# A nanobody interface with a Vallitalea Nudix hydrolase domain

The starting design is a nanobody whose three binding loops (CDRs) lie across a helix and an adjoining strand of its target, a Nudix hydrolase domain-containing protein from Vallitalea. All structures and outcomes here are computed, and none rests on a binding measurement.

Target: MNIEFYDFLSDNDKLKFVVINARYKDEWIFVRHKERDTWEMPGGHIEKDEMPDKAAGRELYEETGAIDYKLIPICDYSVEIDGIKNYGRLYYADVVKLDDLGDFEIAEIMTKEELPTKLTYGEIIPILHKKIVSELELRDYKT

Starting nanobody: QVQLVESGGGLVQPGRSLRLSCAASGYTIDDAFMAWYRQAPGKQRELVASIHVKDRTYYADSVKGRFTISRDNGKNTVYLQMNSLKPEDTAVYYCNVIGLGYWGQGTQVTVSS

Folding the sequences together gives this model.
């Protein structure tokens, strides 16, 4: 498994995923799907003909109920597993307000200062989270 | 270049209605997270209403049942129908793409007898 980081790729058509490290009341938002007992960052697939920034906002809303936030693109990444390379865009979200949406595929959200111990993508998520945090520190954002 | 242009504000008496419009150019609103914010003198800007993908909506408690957000994707325009206006609704109203920092110039709504 190889993970690489890029300053934003010029060809958005390569991007398959968006991942959002969302902060709410000085803690990170993590989500748990109804069918799992593991945690992940908000995110998902970019839909056909969907711009990455729109996909990030959509996934953040659908998975957390976030309705008031600032969204900051951080960088692009790739993950290569068994010769298959997929690309995504990393975002930070500074969330001001969450709505109470009654019909989520997400069973639960939680907030923590640090990564949960039970992660859906246990090798990938810590690397992406650390990258986002370190980029925010370089840009002098409060994390 | 993205532009959001608000219109439809004015001076009205309490209990009257106004319809605000936000015309977008350089940005397609049909799958966007669009919102109306307002700012009264000496107060912070507040979220009034938003419309999400699949036309799900949110309303601040102070406007629930009186205001309706909608969009017309064919006109690339977002609306705020404001009924039963109160003096407390006096503010500059701003259209916004949530998360992306695209703001209009605002339109003044003044509710006064």
């Amino acid at each position: 498994m190889n993970i690489e980081f890029y300053d934003f790729l010029s060809d958005n058509d390569k991007l398959k995923f968006v991942v959002i490290n969302a902060r709410y009341k000085d803690e990170w938002i993590f989500v748990r799907h109804k069918e799992r007992d593991t945690w992940e960052m908000p995110g998902g697939h970019i839909e056909k003909d969907e711009m990455p920034d729109k996909a990030a906002g959509r996934e953040l809303y659908e998975e957390t109920g976030a309705i008031d936030y600032k969204l900051i693109p951080i960088c692009d990444y790739s993950v290569e597993i068994d010769g298959i390379k997929n690309y995504g865009r990393l975002y930070y979200a500074d969330v001001v307000k969450l709505d109470d949406l009654g019909d989520f595929e997400i069973a639960e959200i939680m907030t923590k200062e640090e990564l949960p111990t039970k992660l859906t993508y246990g090798e990938i998520i810590p690397i992406l989270h650390k990258k986002i945090v370190s980029e925010l520190e370089l840009r002098d954002y409060k994390t | 270049q993205v532009q959001l242009v608000e219109s439809g504000g004015g001076l009205v008496q309490p209990g009257r209605s106004l319809r605000l419009s936000c015309a977008a150019s350089g940005y397609t609103i049909d799958d966007a997270f669009m919102a109306w914010y307002r700012q009264a003198p000496g107060k912070q800007r507040e979220l009034v209403a938003s419309i999400h993908v699949k036309d799900r909506t949110y309303y601040a408690d102070s406007v629930k049942g009186r205001f309706t957000i909608s969009r017309d994707n064919g006109k690339n325009t977002v609306y705020l129908q404001m009924n039963s206006l109160k003096p407390e609704d006096t503010a500059v109203y701003y259209c916004n793409v949530i998360g992306l920092g695209y703001w209009g110039q605002g339109t003044q709504v003044t509710v006064s007898s």

Numbering runs sequentially along each chain, not by an antibody scheme. In CDR1, Tyr27, Thr28 and Asp31 gather around target Lys54, while Phe33 rests on target Tyr61. In CDR2, Val53 meets target Arg58, and His52 and Tyr58 flank target Ile67. In CDR3, Gly99 pairs backbone to backbone with target Tyr69 and Leu71. Framework residues Tyr37 and Leu47 reach target Asp68 and Ile67, respectively.

Each variant is built from, and compared with, the best design so far, called the incumbent. Replacements always refer to the binder.

## The loops along the target helix

Our model suggests that changing threonine 28 to lysine, aspartate 31 to asparagine and valine 53 to proline hinders recognition of the target. Neutral Asn31 gives up the salt bridge to target Lys54, and Pro53 only grazes target Arg58. A new salt bridge from binder Arg56 to target Asp103 apparently does not compensate.

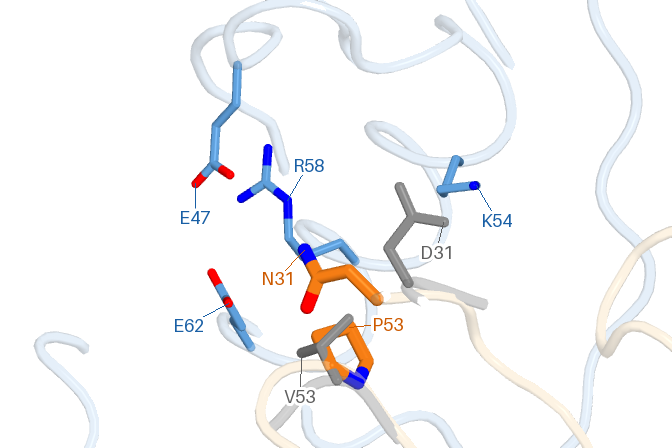
Valine 53 to proline and aspartate 31 to asparagine near target Lys54 and Arg58, with old side chains gray, new ones orange and target residues blue. Each close-up shows one of several predicted models, with close polar atoms joined by dashes; only those that persist from model to model count as bonds in the text.

With threonine 28 to lysine, valine 53 to proline and glycine 99 to aspartate in place, predicted binding falls. Binder residue 28 loses its backbone hydrogen bond to target Lys54. Binder Asp99 forfeits the glycine's pairing with the target strand and makes only glancing contacts in return.

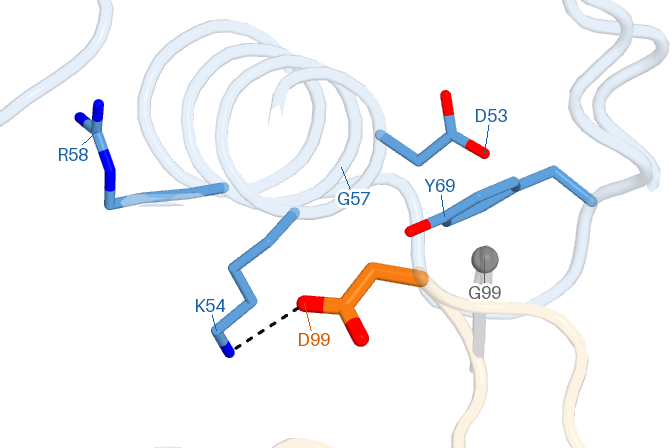
Glycine 99 to aspartate near target Asp53, Gly57 and Tyr69, with the old binder overlaid on the new pose.

After serine 50 to threonine, valine 53 to proline and glycine 99 to aspartate, the predicted affinity is much lower. The binder has no reliable placement, so contacts cannot explain the result. Proline 53 is common to all three losses so far, but is never tested alone.

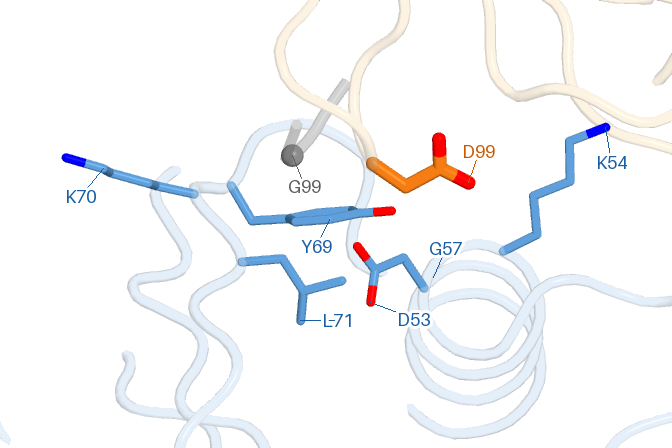
Glycine 99 to aspartate near target Tyr69, Lys70 and Leu71.

## The patch around target Ile67

Our model suggests that changing tyrosine 27 to serine, threonine 28 to arginine and tyrosine 58 to asparagine severely hinders recognition. No dependable pose emerges. In the incumbent, Tyr58 spreads across target Ile67, Lys97 and Asp99, a surface that the smaller asparagine probably cannot cover.

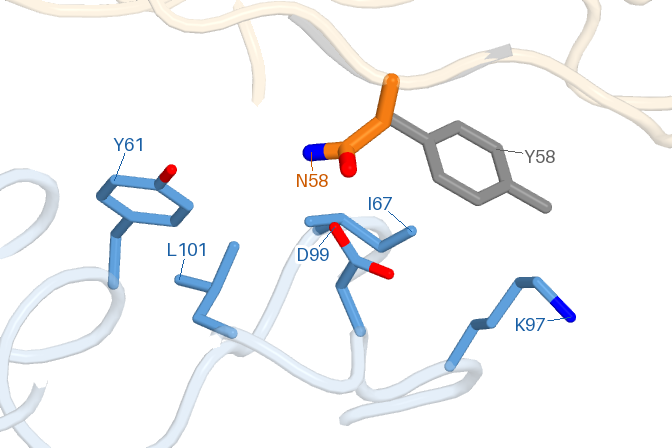
Tyrosine 58 to asparagine near target Ile67, Lys97 and Asp99, overlaid on the incumbent's pose.

With tyrosine 27 to phenylalanine, valine 53 to alanine and tyrosine 58 to glycine in place, computed binding falls sharply. The docking is again uncertain. The first replacement keeps its ring, but the others remove material that lay against target Arg58 and Ile67, a plausible cost.

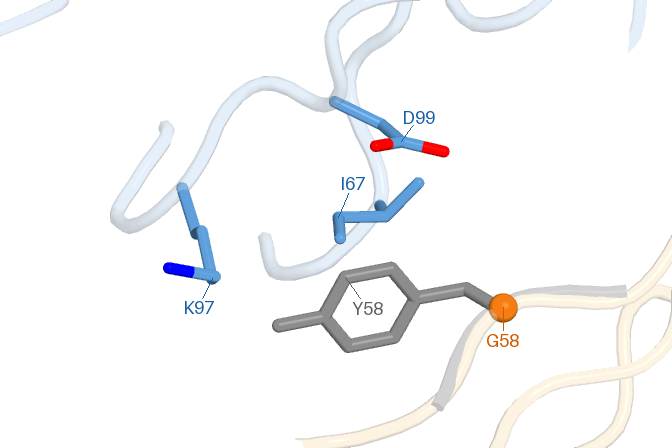
Tyrosine 58 to glycine near target Ile67, Lys97 and Asp99, overlaid on the incumbent's pose.

After histidine 52 to valine, tyrosine 58 to arginine and isoleucine 98 to tryptophan, the expected affinity is far lower, with no settled pose. Both rings flanking target Ile67 are gone, and a much bulkier residue replaces the isoleucine that met target Tyr69. Either disturbance could be responsible.

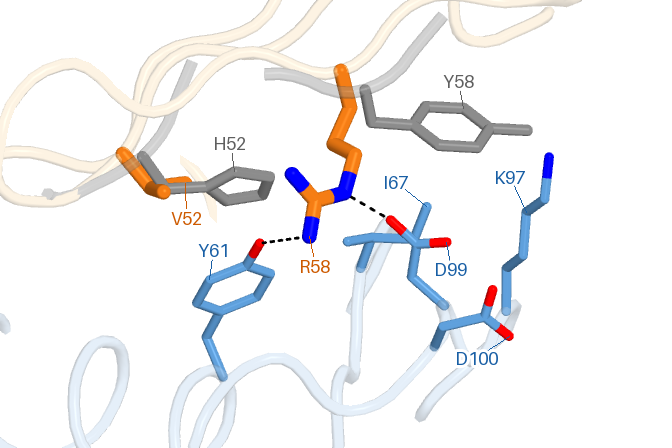
Tyrosine 58 to arginine and histidine 52 to valine near target Tyr61, Ile67 and Asp99.

## Where the target helix meets the strand

Our model suggests that changing phenylalanine 33 to valine, arginine 56 to valine and glycine 99 to isoleucine greatly hinders recognition. The complex cannot be placed with confidence. Branched Ile99 may crowd the target strand that glycine approached so closely, while Val33 offers neither a ring for target Tyr61 nor a polar group.

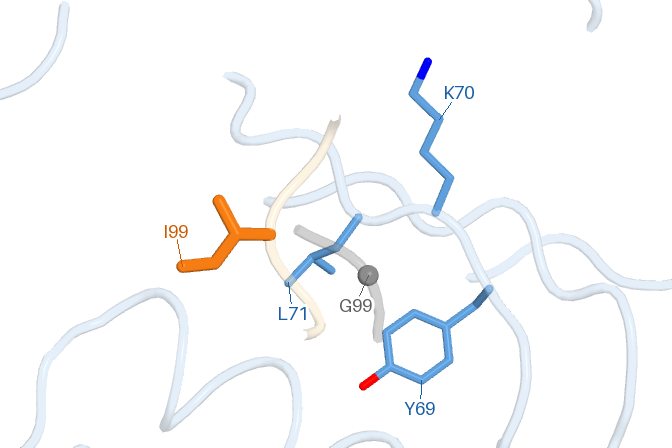
Glycine 99 to isoleucine near target Tyr69, Lys70 and Leu71, overlaid on the incumbent's pose.

With phenylalanine 33 to asparagine, histidine 52 to methionine and tyrosine 58 to histidine in place, predicted binding rises markedly. Asn33 trades packing on target Tyr61 for hydrogen bonds to target Tyr69 and the backbone of Gly57; its small amide appears well suited to bridging helix and strand. Met52 preserves the packing on target Tyr61 and Ile67. His58 still covers that isoleucine and adds hydrogen bonds to target Tyr61 and Asp99. The contributions cannot be separated, and all three replacements pass into the new incumbent.

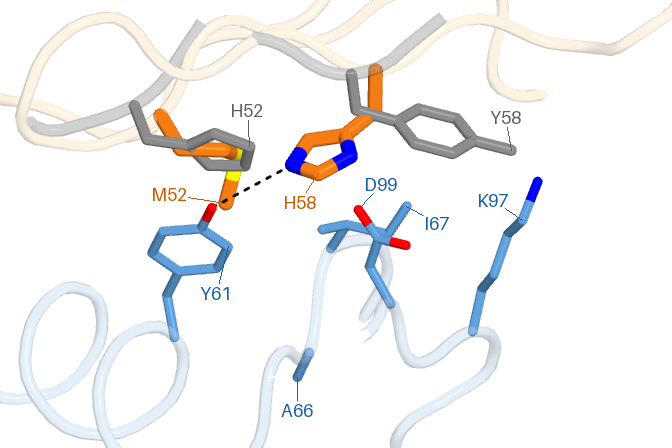
Tyrosine 58 to histidine and histidine 52 to methionine near target Tyr61, Ile67 and Asp99.

After histidine 58 to isoleucine, glycine 99 to valine and leucine 100 to isoleucine, the modelled affinity is much lower. Ile58 still touches target Ile67 but cannot make the histidine's hydrogen bonds. Val99 loses the backbone pairing with target Tyr69 and Leu71. Nonpolar contact seems a poor substitute for these polar interactions.

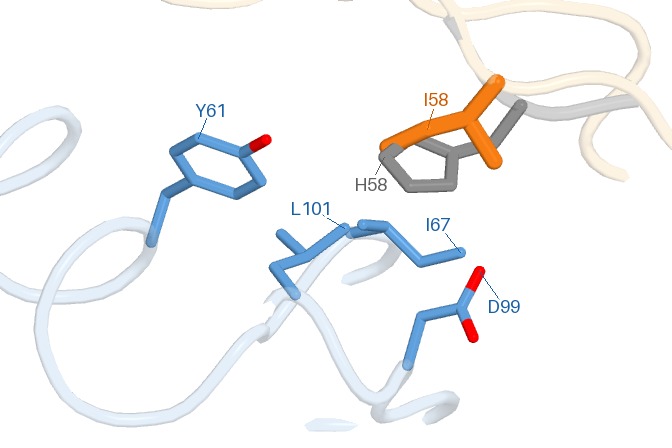
Histidine 58 to isoleucine near target Tyr61, Ile67 and Asp99.

Our model suggests that changing tyrosine 27 to lysine, methionine 52 to tyrosine and isoleucine 98 to leucine has little effect on recognition. Each new side chain keeps its predecessor's partners, and Tyr52 adds a hydrogen bond to the backbone of target Ile67. That gain may be offset as binder Tyr37 and His58 lose their bonds to target Asp68 and Tyr61, respectively. The incumbent stays.

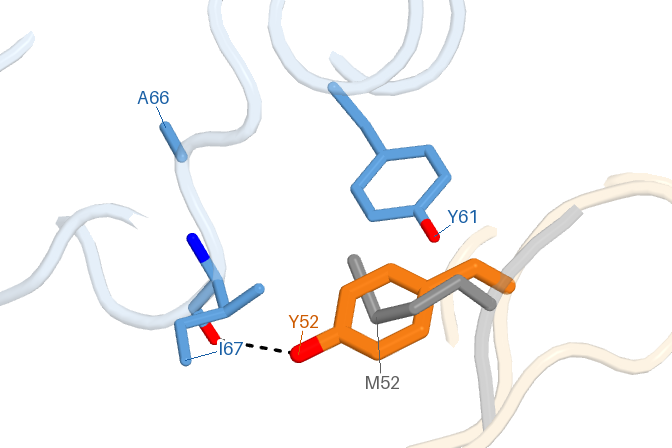
Methionine 52 to tyrosine near target Tyr61, Ala66 and Ile67.

With aspartate 31 to asparagine, histidine 58 to tyrosine and glycine 99 to aspartate in place, predicted binding rises. Binder Asp31 was by now only brushing target Lys54, so its charge was probably dispensable. The restored Tyr58 packs against target Tyr61, Ile67 and Asp99 and keeps a hydrogen bond to the tyrosine. Binder Asp99 nestles against target Gly57 and Leu71 and hydrogen-bonds to Tyr69. This aspartate appeared earlier in losing variants alongside Phe33 and Pro53, so its value may depend on its surroundings. All three replacements are carried forward.

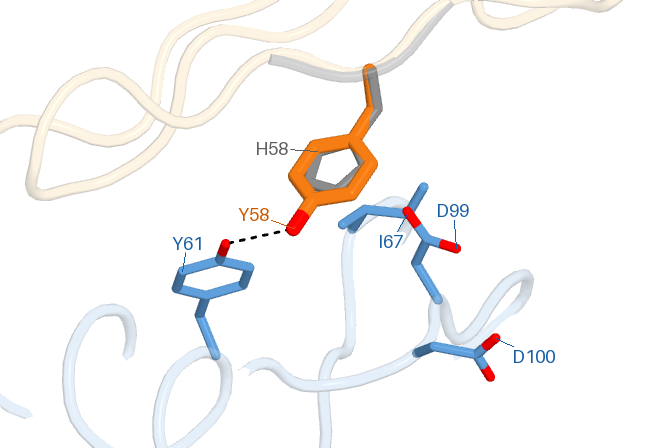
Histidine 58 to tyrosine near target Tyr61, Ile67 and Asp99.

## Around target Tyr61 and Tyr69

After alanine 32 to glutamine, methionine 52 to phenylalanine and tyrosine 58 to arginine, the computed affinity is far lower, and no trustworthy pose remains. Since position 52 accommodated tyrosine earlier, suspicion falls more on the lost ring at 58 or the added bulk at 32.

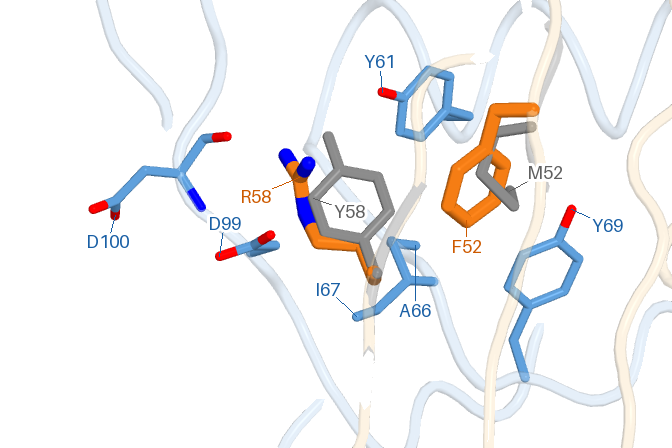
Tyrosine 58 to arginine and methionine 52 to phenylalanine near target Tyr61 and Ile67, overlaid on the incumbent's pose.

Our model suggests that changing tyrosine 27 to leucine, aspartate 30 to tryptophan and aspartate 99 to leucine strongly hinders recognition. The binding geometry is unresolved. Leucine resembles aspartate in shape, but its side chain cannot hydrogen-bond to target Tyr69. Trp30 might also disturb the loop whose backbone holds target Lys54.

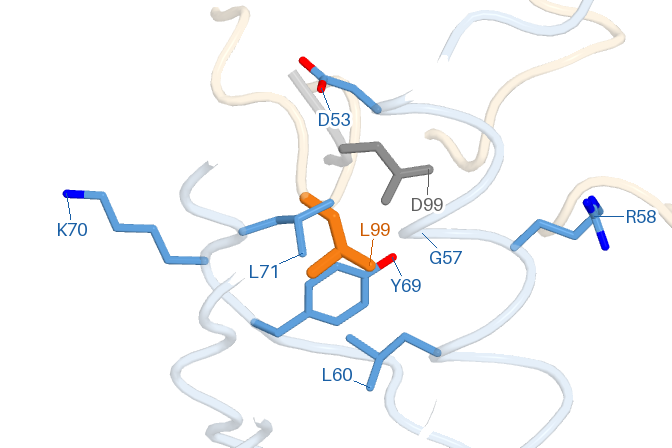
Aspartate 99 to leucine near target Gly57, Tyr69 and Leu71, overlaid on the incumbent's pose.

With threonine 28 to tyrosine, arginine 56 to threonine and isoleucine 98 to leucine in place, expected binding falls. Short Thr56 scarcely reaches target Tyr61, on which the arginine lay. Leu98 keeps its contact with target Tyr69, but neighbouring binder Asp99 slips away from target Gly57 and Leu71. New hydrogen bonds from binder Tyr28 and Ser50 to the target seem insufficient to compensate.

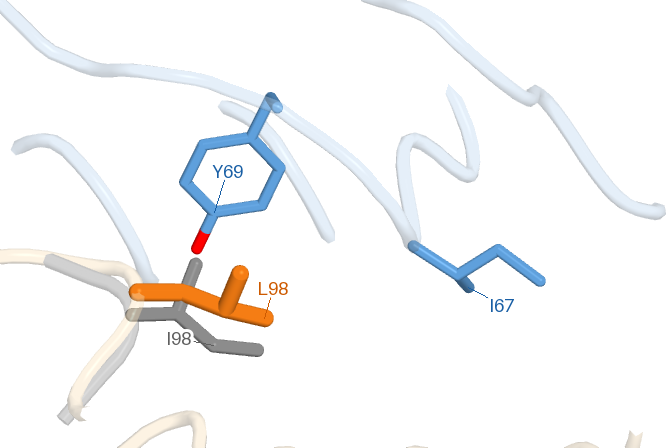
Isoleucine 98 to leucine near target Ile67 and Tyr69.

After asparagine 33 to tryptophan, methionine 52 to histidine and aspartate 99 to valine, the predicted affinity is much lower, and the pose is indeterminate. Both side chains that hydrogen-bonded to target Tyr69 are replaced, and tryptophan may be too large for the space beside target Gly57.

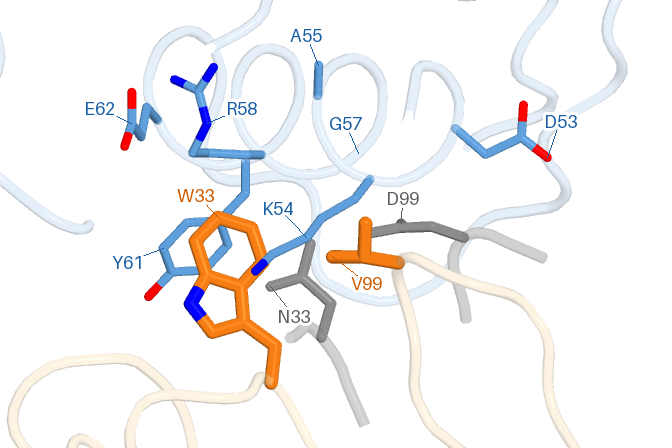
Aspartate 99 to valine and asparagine 33 to tryptophan near target Gly57, Arg58 and Tyr61, overlaid on the incumbent's pose.

Our model suggests that changing asparagine 33 to phenylalanine, aspartate 99 to glycine and leucine 100 to serine substantially hinders recognition. Phe33 packs on target Arg58 and Tyr61, and Gly99 recovers its backbone pairing, but their predecessors' hydrogen bonds are gone. Ser100 also abandons the leucine's contacts with target Met51 and Asp53, so the loss cannot be assigned to the reversions alone.

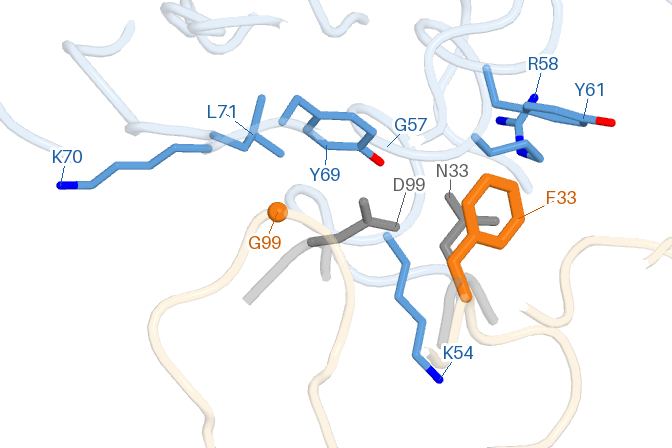
Aspartate 99 to glycine and asparagine 33 to phenylalanine near target Gly57, Tyr61 and Tyr69.

## The margins of CDR2 and CDR3

With serine 50 to glycine, methionine 52 to histidine and glycine 101 to asparagine in place, modelled binding rises. Asn101 reaches target Lys70 from a previously idle position, and His52 maintains the packing on target Tyr61 and Ile67. Gly50 makes no lasting contact but may give its neighbours room. Binder Val53 gains target Glu62, while Tyr58 exchanges target Tyr61 for Lys97. This variant becomes the incumbent, with all three replacements retained.

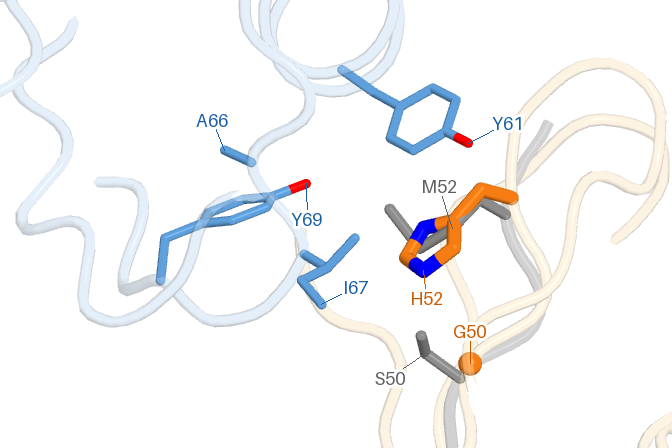
Methionine 52 to histidine and serine 50 to glycine near target Tyr61, Ile67 and Tyr69.

After threonine 28 to glycine, arginine 56 to tyrosine and isoleucine 98 to leucine, the predicted affinity is lower. Gly28 keeps the backbone hydrogen bond to target Lys54. Tyr56 meets target Tyr61 but lacks the arginine's contact with Phe104. Binder Asp99 again loses its packing on target Gly57 and Leu71, hinting that Leu98, tolerated beside glycine, is a less suitable neighbour for aspartate.

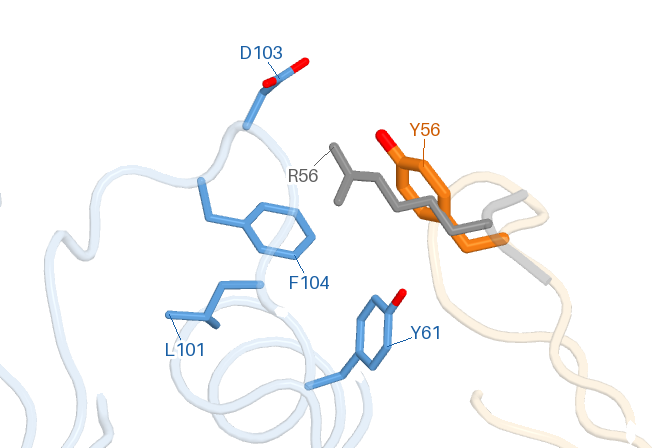
Arginine 56 to tyrosine near target Tyr61 and Phe104.

## What the target asks of a binder

The best design overall is the variant that introduced Gly50 and Asn101. It also differs from the start by Asn31, Asn33 and Asp99. Its interface is modelled with confidence, and its predicted binding is far better than that of the starting design.

Final nanobody: QVQLVESGGGLVQPGRSLRLSCAASGYTIDNANMAWYRQAPGKQRELVAGIHVKDRTYYADSVKGRFTISRDNGKNTVYLQMNSLKPEDTAVYYCNVIDLNYWGQGTQVTVSS

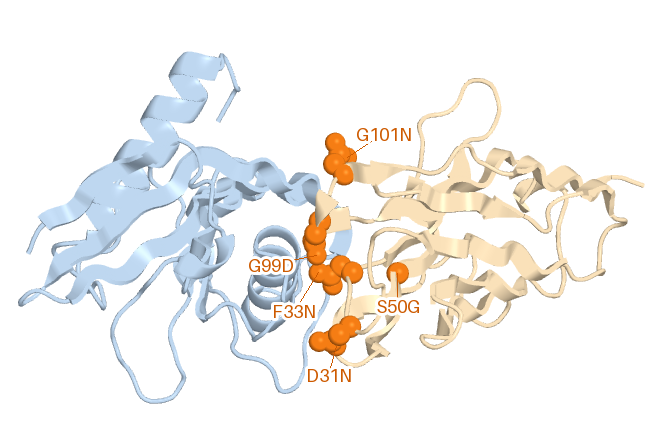
The final complex, with the target pale blue, the binder pale orange and side chains that differ from the start as orange spheres.

Because replacements always come in groups, these preferences remain inferences. At the junction of target Gly57 and Tyr69, the predictions favor compact hydrogen-bonding side chains: asparagine at binder position 33 and, in its company, aspartate at 99. Over target Ile67 they favor tyrosine or histidine at binder position 58, supported by histidine, methionine or tyrosine at 52.

Around this core, the favored binder keeps Val53 and the long Arg56 against target Tyr61, Ile98 on target Tyr69 and Leu100 on target Asp53, with Asn101 reaching target Lys70. The CDR1 backbone holds target Lys54, and framework Tyr37 and Leu47 meet the target strand.

The predictions argue against valine, isoleucine or leucine at binder position 99, nonpolar or bulky substitutes for Asn33, proline at 53, and removal of Arg56 or the ring at 58.